# Mutating a minibinder against propanediol dehydratase

The starting design is a helical, 68-residue minibinder modelled against propanediol dehydratase from Lactobacillaceae. The target sequence may represent just one domain.

Target: MEINKPAIFIAKASDSEKFQTALYGIEEEGIPFREINDSDINNLSSMTTVEKAYQAALSSKLGVGLAYDDQYAYLHQKNLPAAEPLFKVSISKQESINHLGTNAARLVKGIPFKDIEEKGE

Starting design: MTRAEIRRRVEAILQRVLGDDRRLRERMANVRRFESKRLLDAPPSEITEFNLREFERYMRRFAEYMRQ

The predicted pose of the binder on its target:
Amino acid sequence: MEINKPAIFIAKASDSEKFQTALYGIEEEGIPFREINDSDINNLSSMTTVEKAYQAALSSKLGVGLAYDDQYAYLHQKNLPAAEPLFKVSISKQESINHLGTNAARLVKGIPFKDIEEKGE
Amino acid sequence: MTRAEIRRRVEAILQRVLGDDRRLRERMANVRRFESKRLLDAPPSEITEFNLREFERYMRRFAEYMRQ
Repeated sequence: MEINKPAIFIAKASDSEKFQTALYGIEEEGIPFREINDSDINNLSSMTTVEKAYQAALSSKLGVGLAYDDQYAYLHQKNLPAAEPLFKVSISKQESINHLGTNAARLVKGIPFKDIEEKGE
Repeated sequence: MTRAEIRRRVEAILQRVLGDDRRLRERMANVRRFESKRLLDAPPSEITEFNLREFERYMRRFAEYMRQ
């Protein structure tokens, strides 16, 4: 398996099964994805979830990274400021989590995002 | 929304974010073109207020980064 093939990179900070529906969203859009860990990015496990998403985006040849913990999932893009992910979604909002995955793929494809209900404004 | 309305909204957003700053417009030419096409090349029925709001937010974040 080519380790450096283009893919959306995904860093987990939790074993939550609630993120699974995001993976279905990516798969439906047909963009490859890969889970990453400390062997891929030094000290990934010690980063905050937002930092994990950003580092995933920087390391991805597609420039798109996702990360999640027990509370939130984040979509990041390499050209955004590190502290400001593109989307932040409560892990409990399952339709928005599915759309978060879809939108990670759509960010790559250059097509319109599906609506996401975000916490706050 | 119609395609003409979407175009007007996109252009208004870009004017608010970039203004008359020639250097910033040049530095953002590629991202501006790519992200505008995400909205302008799609069927108008797929464009929501969410899409326009996120376009403005994305352009503002990118512009802030580029001004450094």

The binder's third helix, including F50, N51, E54, R57, Y58, R61 and F62, lies along target residues in the stretches Q77 to F87 and F113 to E118. From its second helix, F34 and R38 meet the target loop that begins at G110. Between these helices, binder residues A42 and I47 rest against target P112, while T48 hydrogen-bonds to target D115.

All structures and binding effects here are computed estimates, untested by experiment.

## 1. Y65R

Q: Binder Y65, in helix 3, has no stable contact with the target. What does arginine do there?

A: Y65R is predicted to be beneficial and becomes the running best. The arginine hydrogen-bonds to target Y54 and to the backbone of K78 and L80. Its long side chain suits reaching backbone carbonyls, although the gain could come either from these bonds or from removing tyrosine.

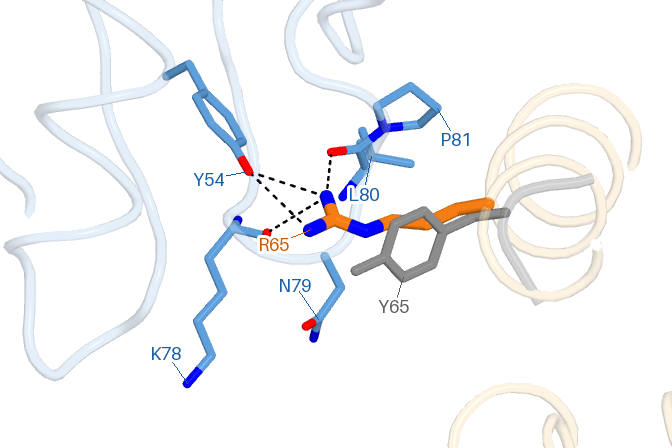
Y65R, with the old side chain gray, the new one orange, and target Y54, K78, N79, L80 and P81 blue. Only one of the repeated predictions is pictured each time, with dashes for its possible hydrogen bonds; the text counts only contacts that most of the models share.

## 2. A42M

Q: Binder A42 sits in a loop against target P112. How does methionine compare?

A: A42M scores far below the running best and is dropped. The variant cannot be placed reliably on the target, so its contacts are unknown. Possibly the space beside P112 is too tight for the longer side chain.

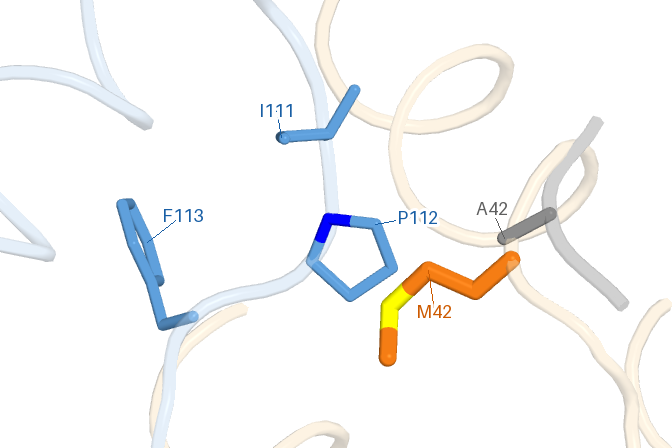
A42M overlaid on the earlier design's pose, with target I111, P112 and F113.

## 3. F62V

Q: What follows when F62, in the binder's third helix, shrinks to valine?

A: With F62V the modelled interaction gets much stronger, and the mutation is carried forward. Valine touches target N79 as phenylalanine does, and binder Y58 gains a hydrogen bond to N79. The smaller side chain may let the helix settle more comfortably against this polar loop.

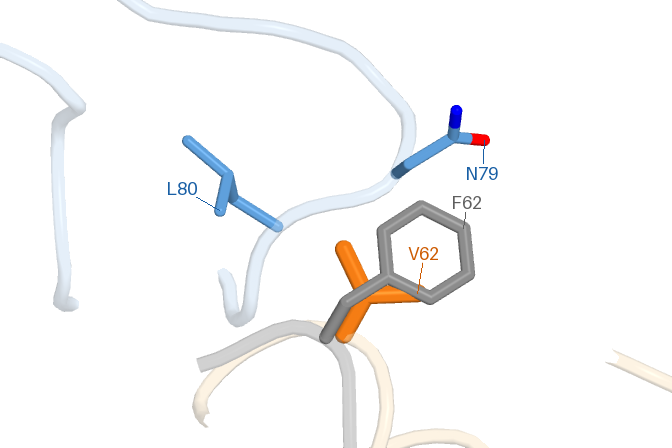
F62V beside target N79 and L80.

## 4. Y58N

Q: Binder Y58 lies one helical turn from V62. Can asparagine take its place?

A: Y58N is predicted to be strongly deleterious, so tyrosine stays. Y58 hydrogen-bonds to target Q77 and N79 and leans on L80 and L86, whereas the variant yields no trustworthy bound arrangement. Asparagine can form hydrogen bonds too, but probably lacks the reach and nonpolar surface to cover the leucines.

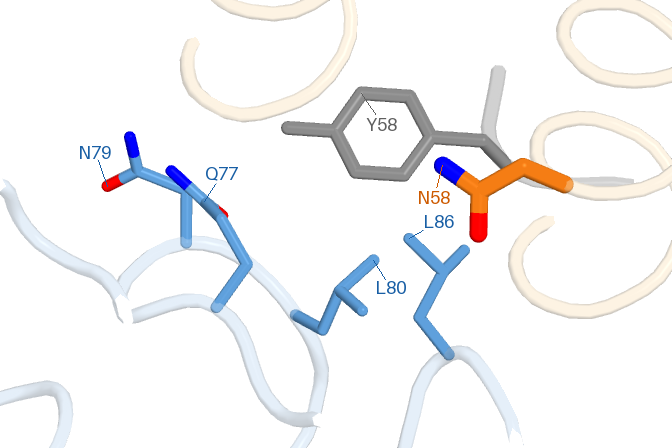
Y58N with target Q77, N79, L80 and L86.

## 5. F50Y

Q: What is the effect of adding a hydroxyl to binder F50, early in helix 3?

A: F50Y weakens the modelled interaction and is set aside. Phenylalanine nestles among target F87, K114, D115 and I116. Tyrosine keeps D115 and bonds to the I116 backbone, but leaves F87 and K114. Binder Y58 gains contact with target L107, while the hydrogen bonds from T48 to target D115 and from Y58 to target N79 disappear. Accommodating the hydroxyl may pull the ring out of its seat.

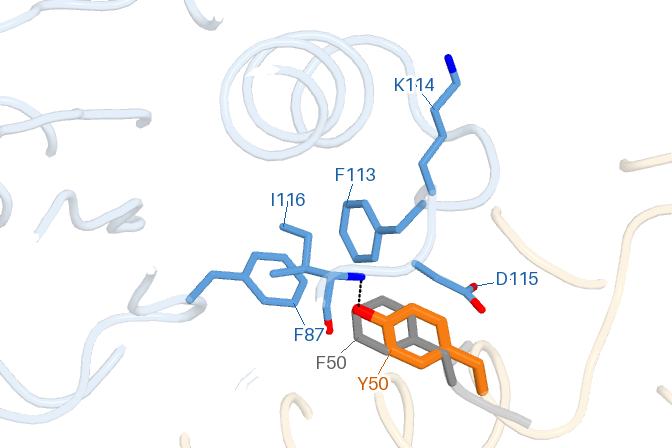
F50Y among target F87, F113, K114, D115 and I116.

## 6. Y58M

Q: How does the binder fare with methionine at position 58?

A: Y58M is predicted to be neutral, and the running best is unchanged. Methionine retains contact with target L86 but gives up L80 and the hydrogen bonds to Q77 and N79. Elsewhere, binder R57 gains a salt bridge with target E118. Set beside Y58N, this suggests that nonpolar bulk matters more here than hydrogen bonding.

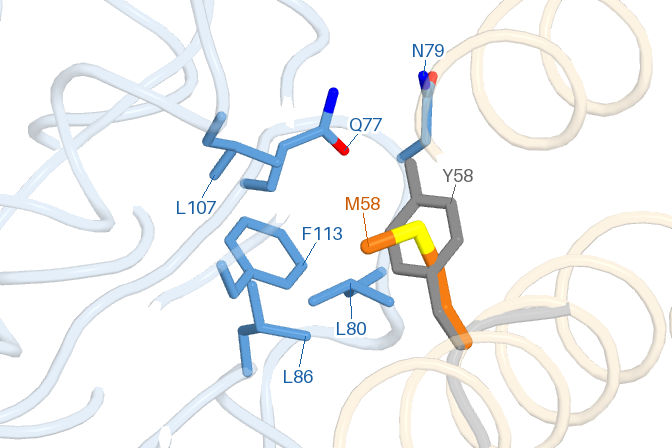
Y58M with target Q77, N79, L80, L86, L107 and F113.

## 7. E54V

Q: Binder E54, in helix 3, lies against target F87. What happens with valine?

A: E54V scores above the running best and is kept. Valine touches target L86 and F113 as well as F87, a hydrophobic patch that plausibly suits it better than a charged carboxylate. Its neighbours also gain contacts: binder F50 with target F113 and E118, and binder N51 with target P112.

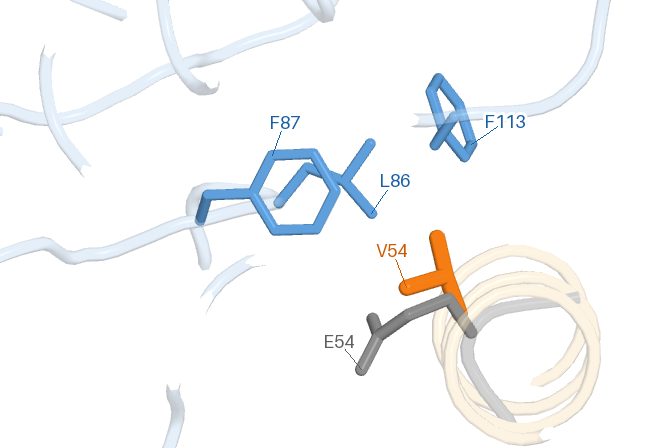
E54V facing target L86, F87 and F113.

## 8. F34D

Q: What comes of exchanging F34, in the binder's second helix, for aspartate?

A: F34D scores about level with the running best and is not adopted. The ring's contact with target G110 goes, and aspartate finds no lasting partner. Binder Y58 also loses its bond to target N79, and R61 its contact with target L80. These interactions appear to contribute little.

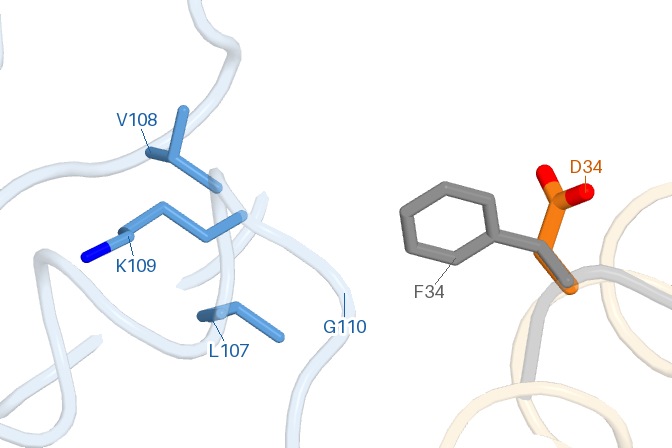
F34D near target L107, V108, K109 and G110.

## 9. R38K

Q: Lysine preserves the positive charge of binder R38, in helix 2. How does it compare?

A: The modelled interaction gets weaker with R38K, so arginine remains. R38 hydrogen-bonds to the backbone of target R106 and I111 and lies against L107 and G110 through F113. Lysine keeps only G110. Binder E46 and N51 also lose contact with target P112, and N51 its close fit against F113. Charge alone seems unable to replace arginine's flat, branched guanidinium group.

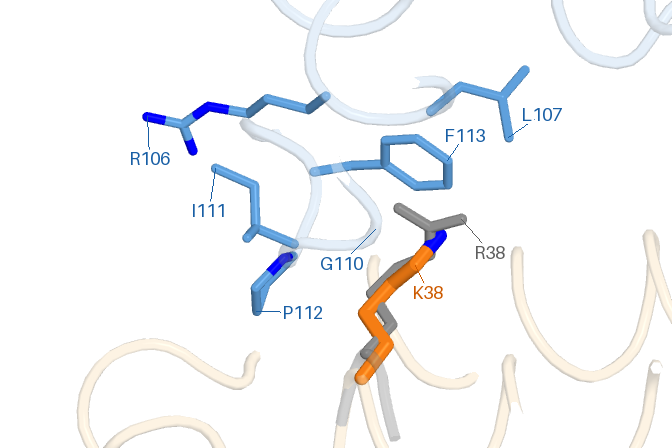
R38K with target R106, L107 and G110 through F113.

## 10. R38M

Q: What if binder position 38 holds methionine, which is long but uncharged?

A: R38M falls far below the running best and is discarded. Methionine still touches target G110, I111 and F113, but loses L107, P112 and the backbone hydrogen bonds, and binder F34 parts from G110. Nonpolar contact apparently cannot make up for arginine's polar grip.

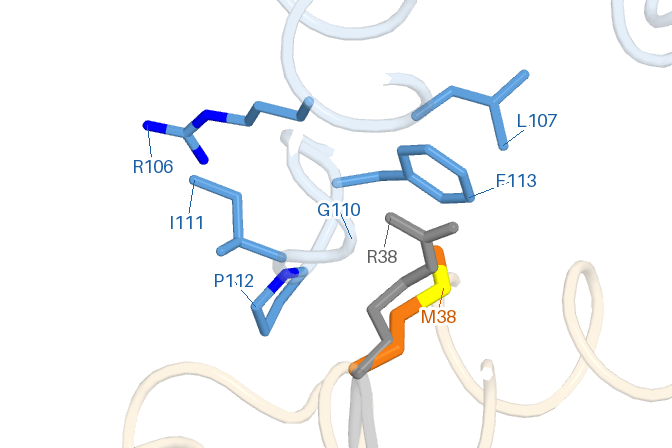
R38M beside target R106, L107 and G110 through F113.

## 11. R38E

Q: What does reversing the charge at binder position 38 do?

A: R38E is predicted to be strongly deleterious and is rejected. Like lysine, glutamate touches only target G110, with the same losses at binder E46 and N51. The contacts do not explain the larger penalty, but a negative charge facing backbone carbonyl oxygens is a plausible cause.

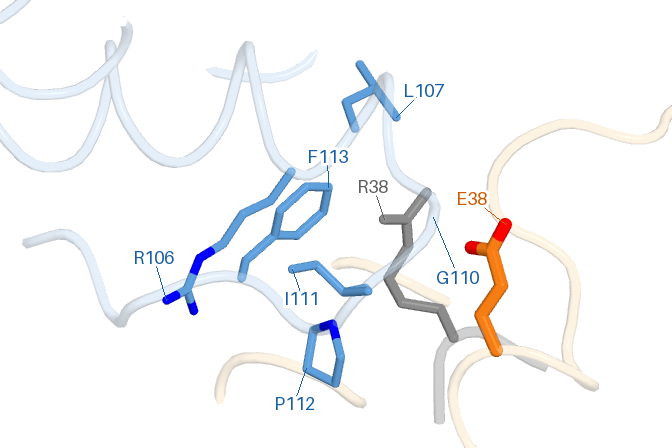
R38E near target R106, L107 and G110 through F113.

## 12. N51Y

Q: Binder N51, in helix 3, faces target P112 and F113. How does tyrosine fare there?

A: N51Y makes the modelled interaction much weaker, and asparagine is retained. Tyrosine still touches both residues but lacks the hydrogen bond to the F113 backbone. Binder I47, F50 and R61 also lose contact with target P112, F113 and L80, respectively. The missing bond and the added bulk may both contribute.

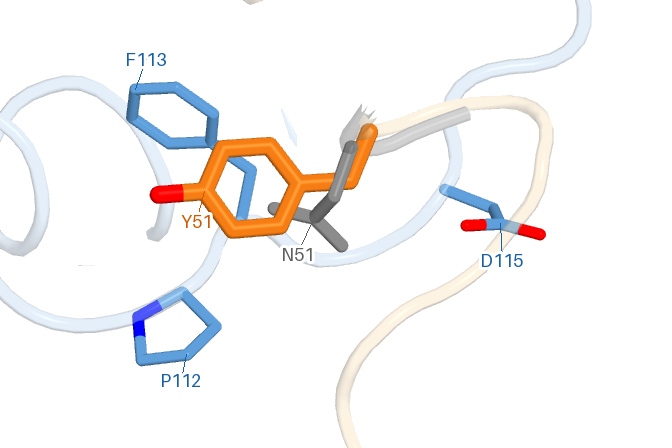
N51Y with target P112, F113 and D115.

## 13. T48D

Q: Binder loop residue T48 sits next to target D115. What happens if it also becomes aspartate?

A: The prediction for T48D is neutral, and threonine stays. T48 touches and hydrogen-bonds to D115, while aspartate makes no persistent contact. The bond seems to be worth little, perhaps because water can replace it.

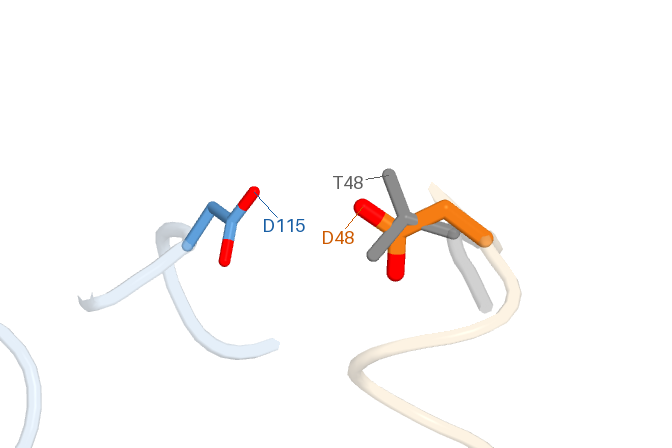
T48D beside target D115.

## 14. E64N

Q: Binder E64, late in helix 3, is near target E84. What does uncharged asparagine change?

A: E64N leaves the modelled interaction about the same and is not carried forward. It removes the pairing of like charges without establishing a contact of its own. The repulsion is probably mild, or screened by solvent.

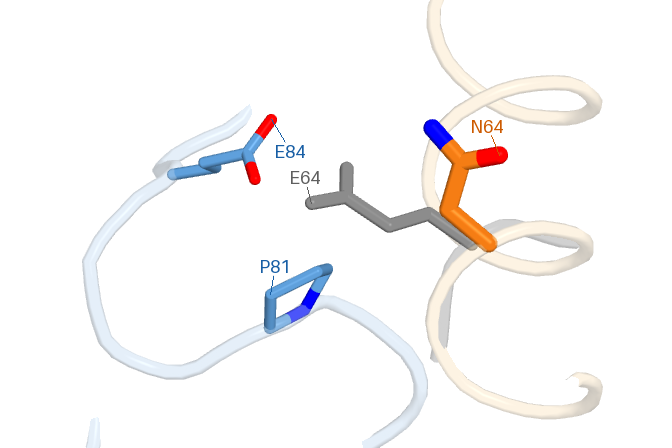
E64N near target P81 and E84.

## 15. R53K

Q: How does lysine compare with R53 in the binder's third helix?

A: R53K scores roughly even with the running best, which stands. Arginine only grazes target E118, whereas lysine forms a salt bridge with it. Such a pair may gain little overall, since both charges give up some water and freedom of movement.

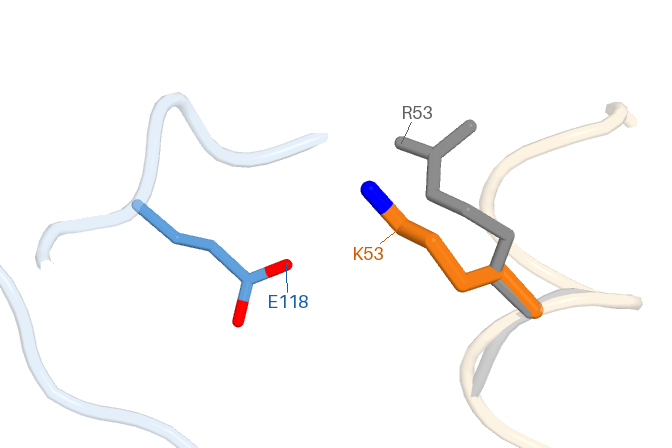
R53K with target E118.

## 16. I47F

Q: What results from replacing binder loop residue I47 with phenylalanine?

A: I47F is predicted to be deleterious and is left out. Isoleucine rests on target P112, but the larger ring makes no consistent contact. As with A42M, fit beside this proline appears to count for more than hydrophobic size.

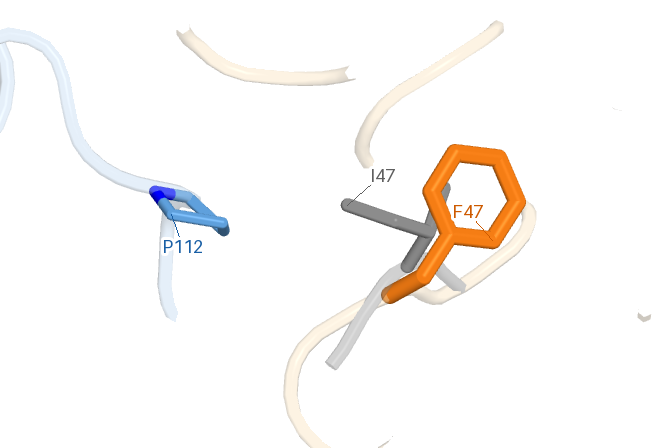
I47F beside target P112.

## 17. R65A

Q: What happens when binder R65 is trimmed to alanine?

A: R65A is predicted to be neutral, so the running best keeps arginine. Alanine touches target P81 in place of arginine's contact with N79 and backbone bonds to K78 and L80. Binder Y58 loses its bond to N79, and R61 its contact with L80. The benefit of Y65R may therefore owe more to removing tyrosine, although the intervening mutations could have changed what this position contributes.

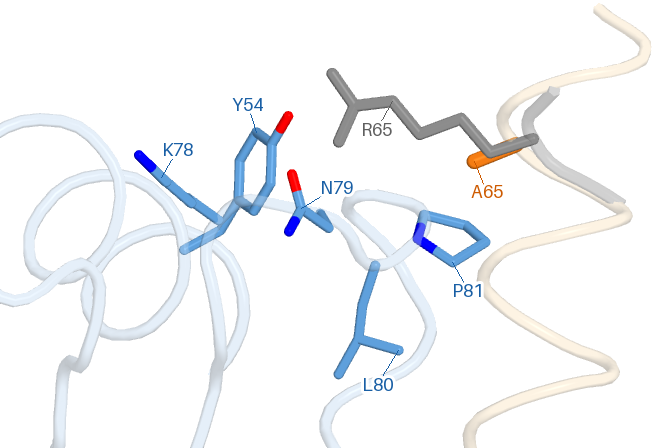
R65A with target Y54, K78, N79, L80 and P81.

## The best design and what the target favors

The best design is Y65R+F62V+E54V, which scores far above the start and has a confidently modelled interface.

Final design: MTRAEIRRRVEAILQRVLGDDRRLRERMANVRRFESKRLLDAPPSEITEFNLRVFERYMRRVAERMRQ

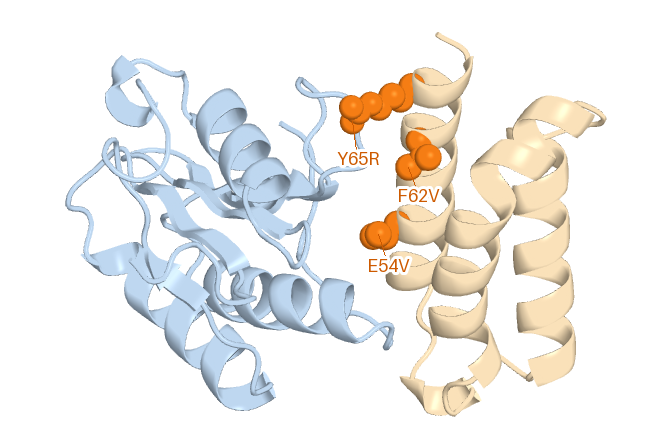
The final complex, with the target pale blue, the binder pale orange and the side chains that differ from the start as orange spheres.

The predictions favor a binder that holds the target's backbone from R106 to F113 through R38 and N51. Every replacement tried at these binder positions is deleterious in the models, even lysine at 38.

Along the binder's third helix, they favor nonpolar side chains facing target L86, F87 and F113: phenylalanine at 50, valine at 54, and a sizeable residue such as tyrosine or methionine at 58. Near target N79, valine is preferred to phenylalanine at binder position 62, and arginine to tyrosine at 65, where alanine also serves.

Binder positions 34, 48, 53 and 64 tolerate the mutations tried, so gaining or losing a polar contact need not shift predicted binding. The changes to avoid are enlarging binder A42 or I47 beside target P112, adding a hydroxyl at 50, restoring glutamate at 54, and placing a short polar residue at 58.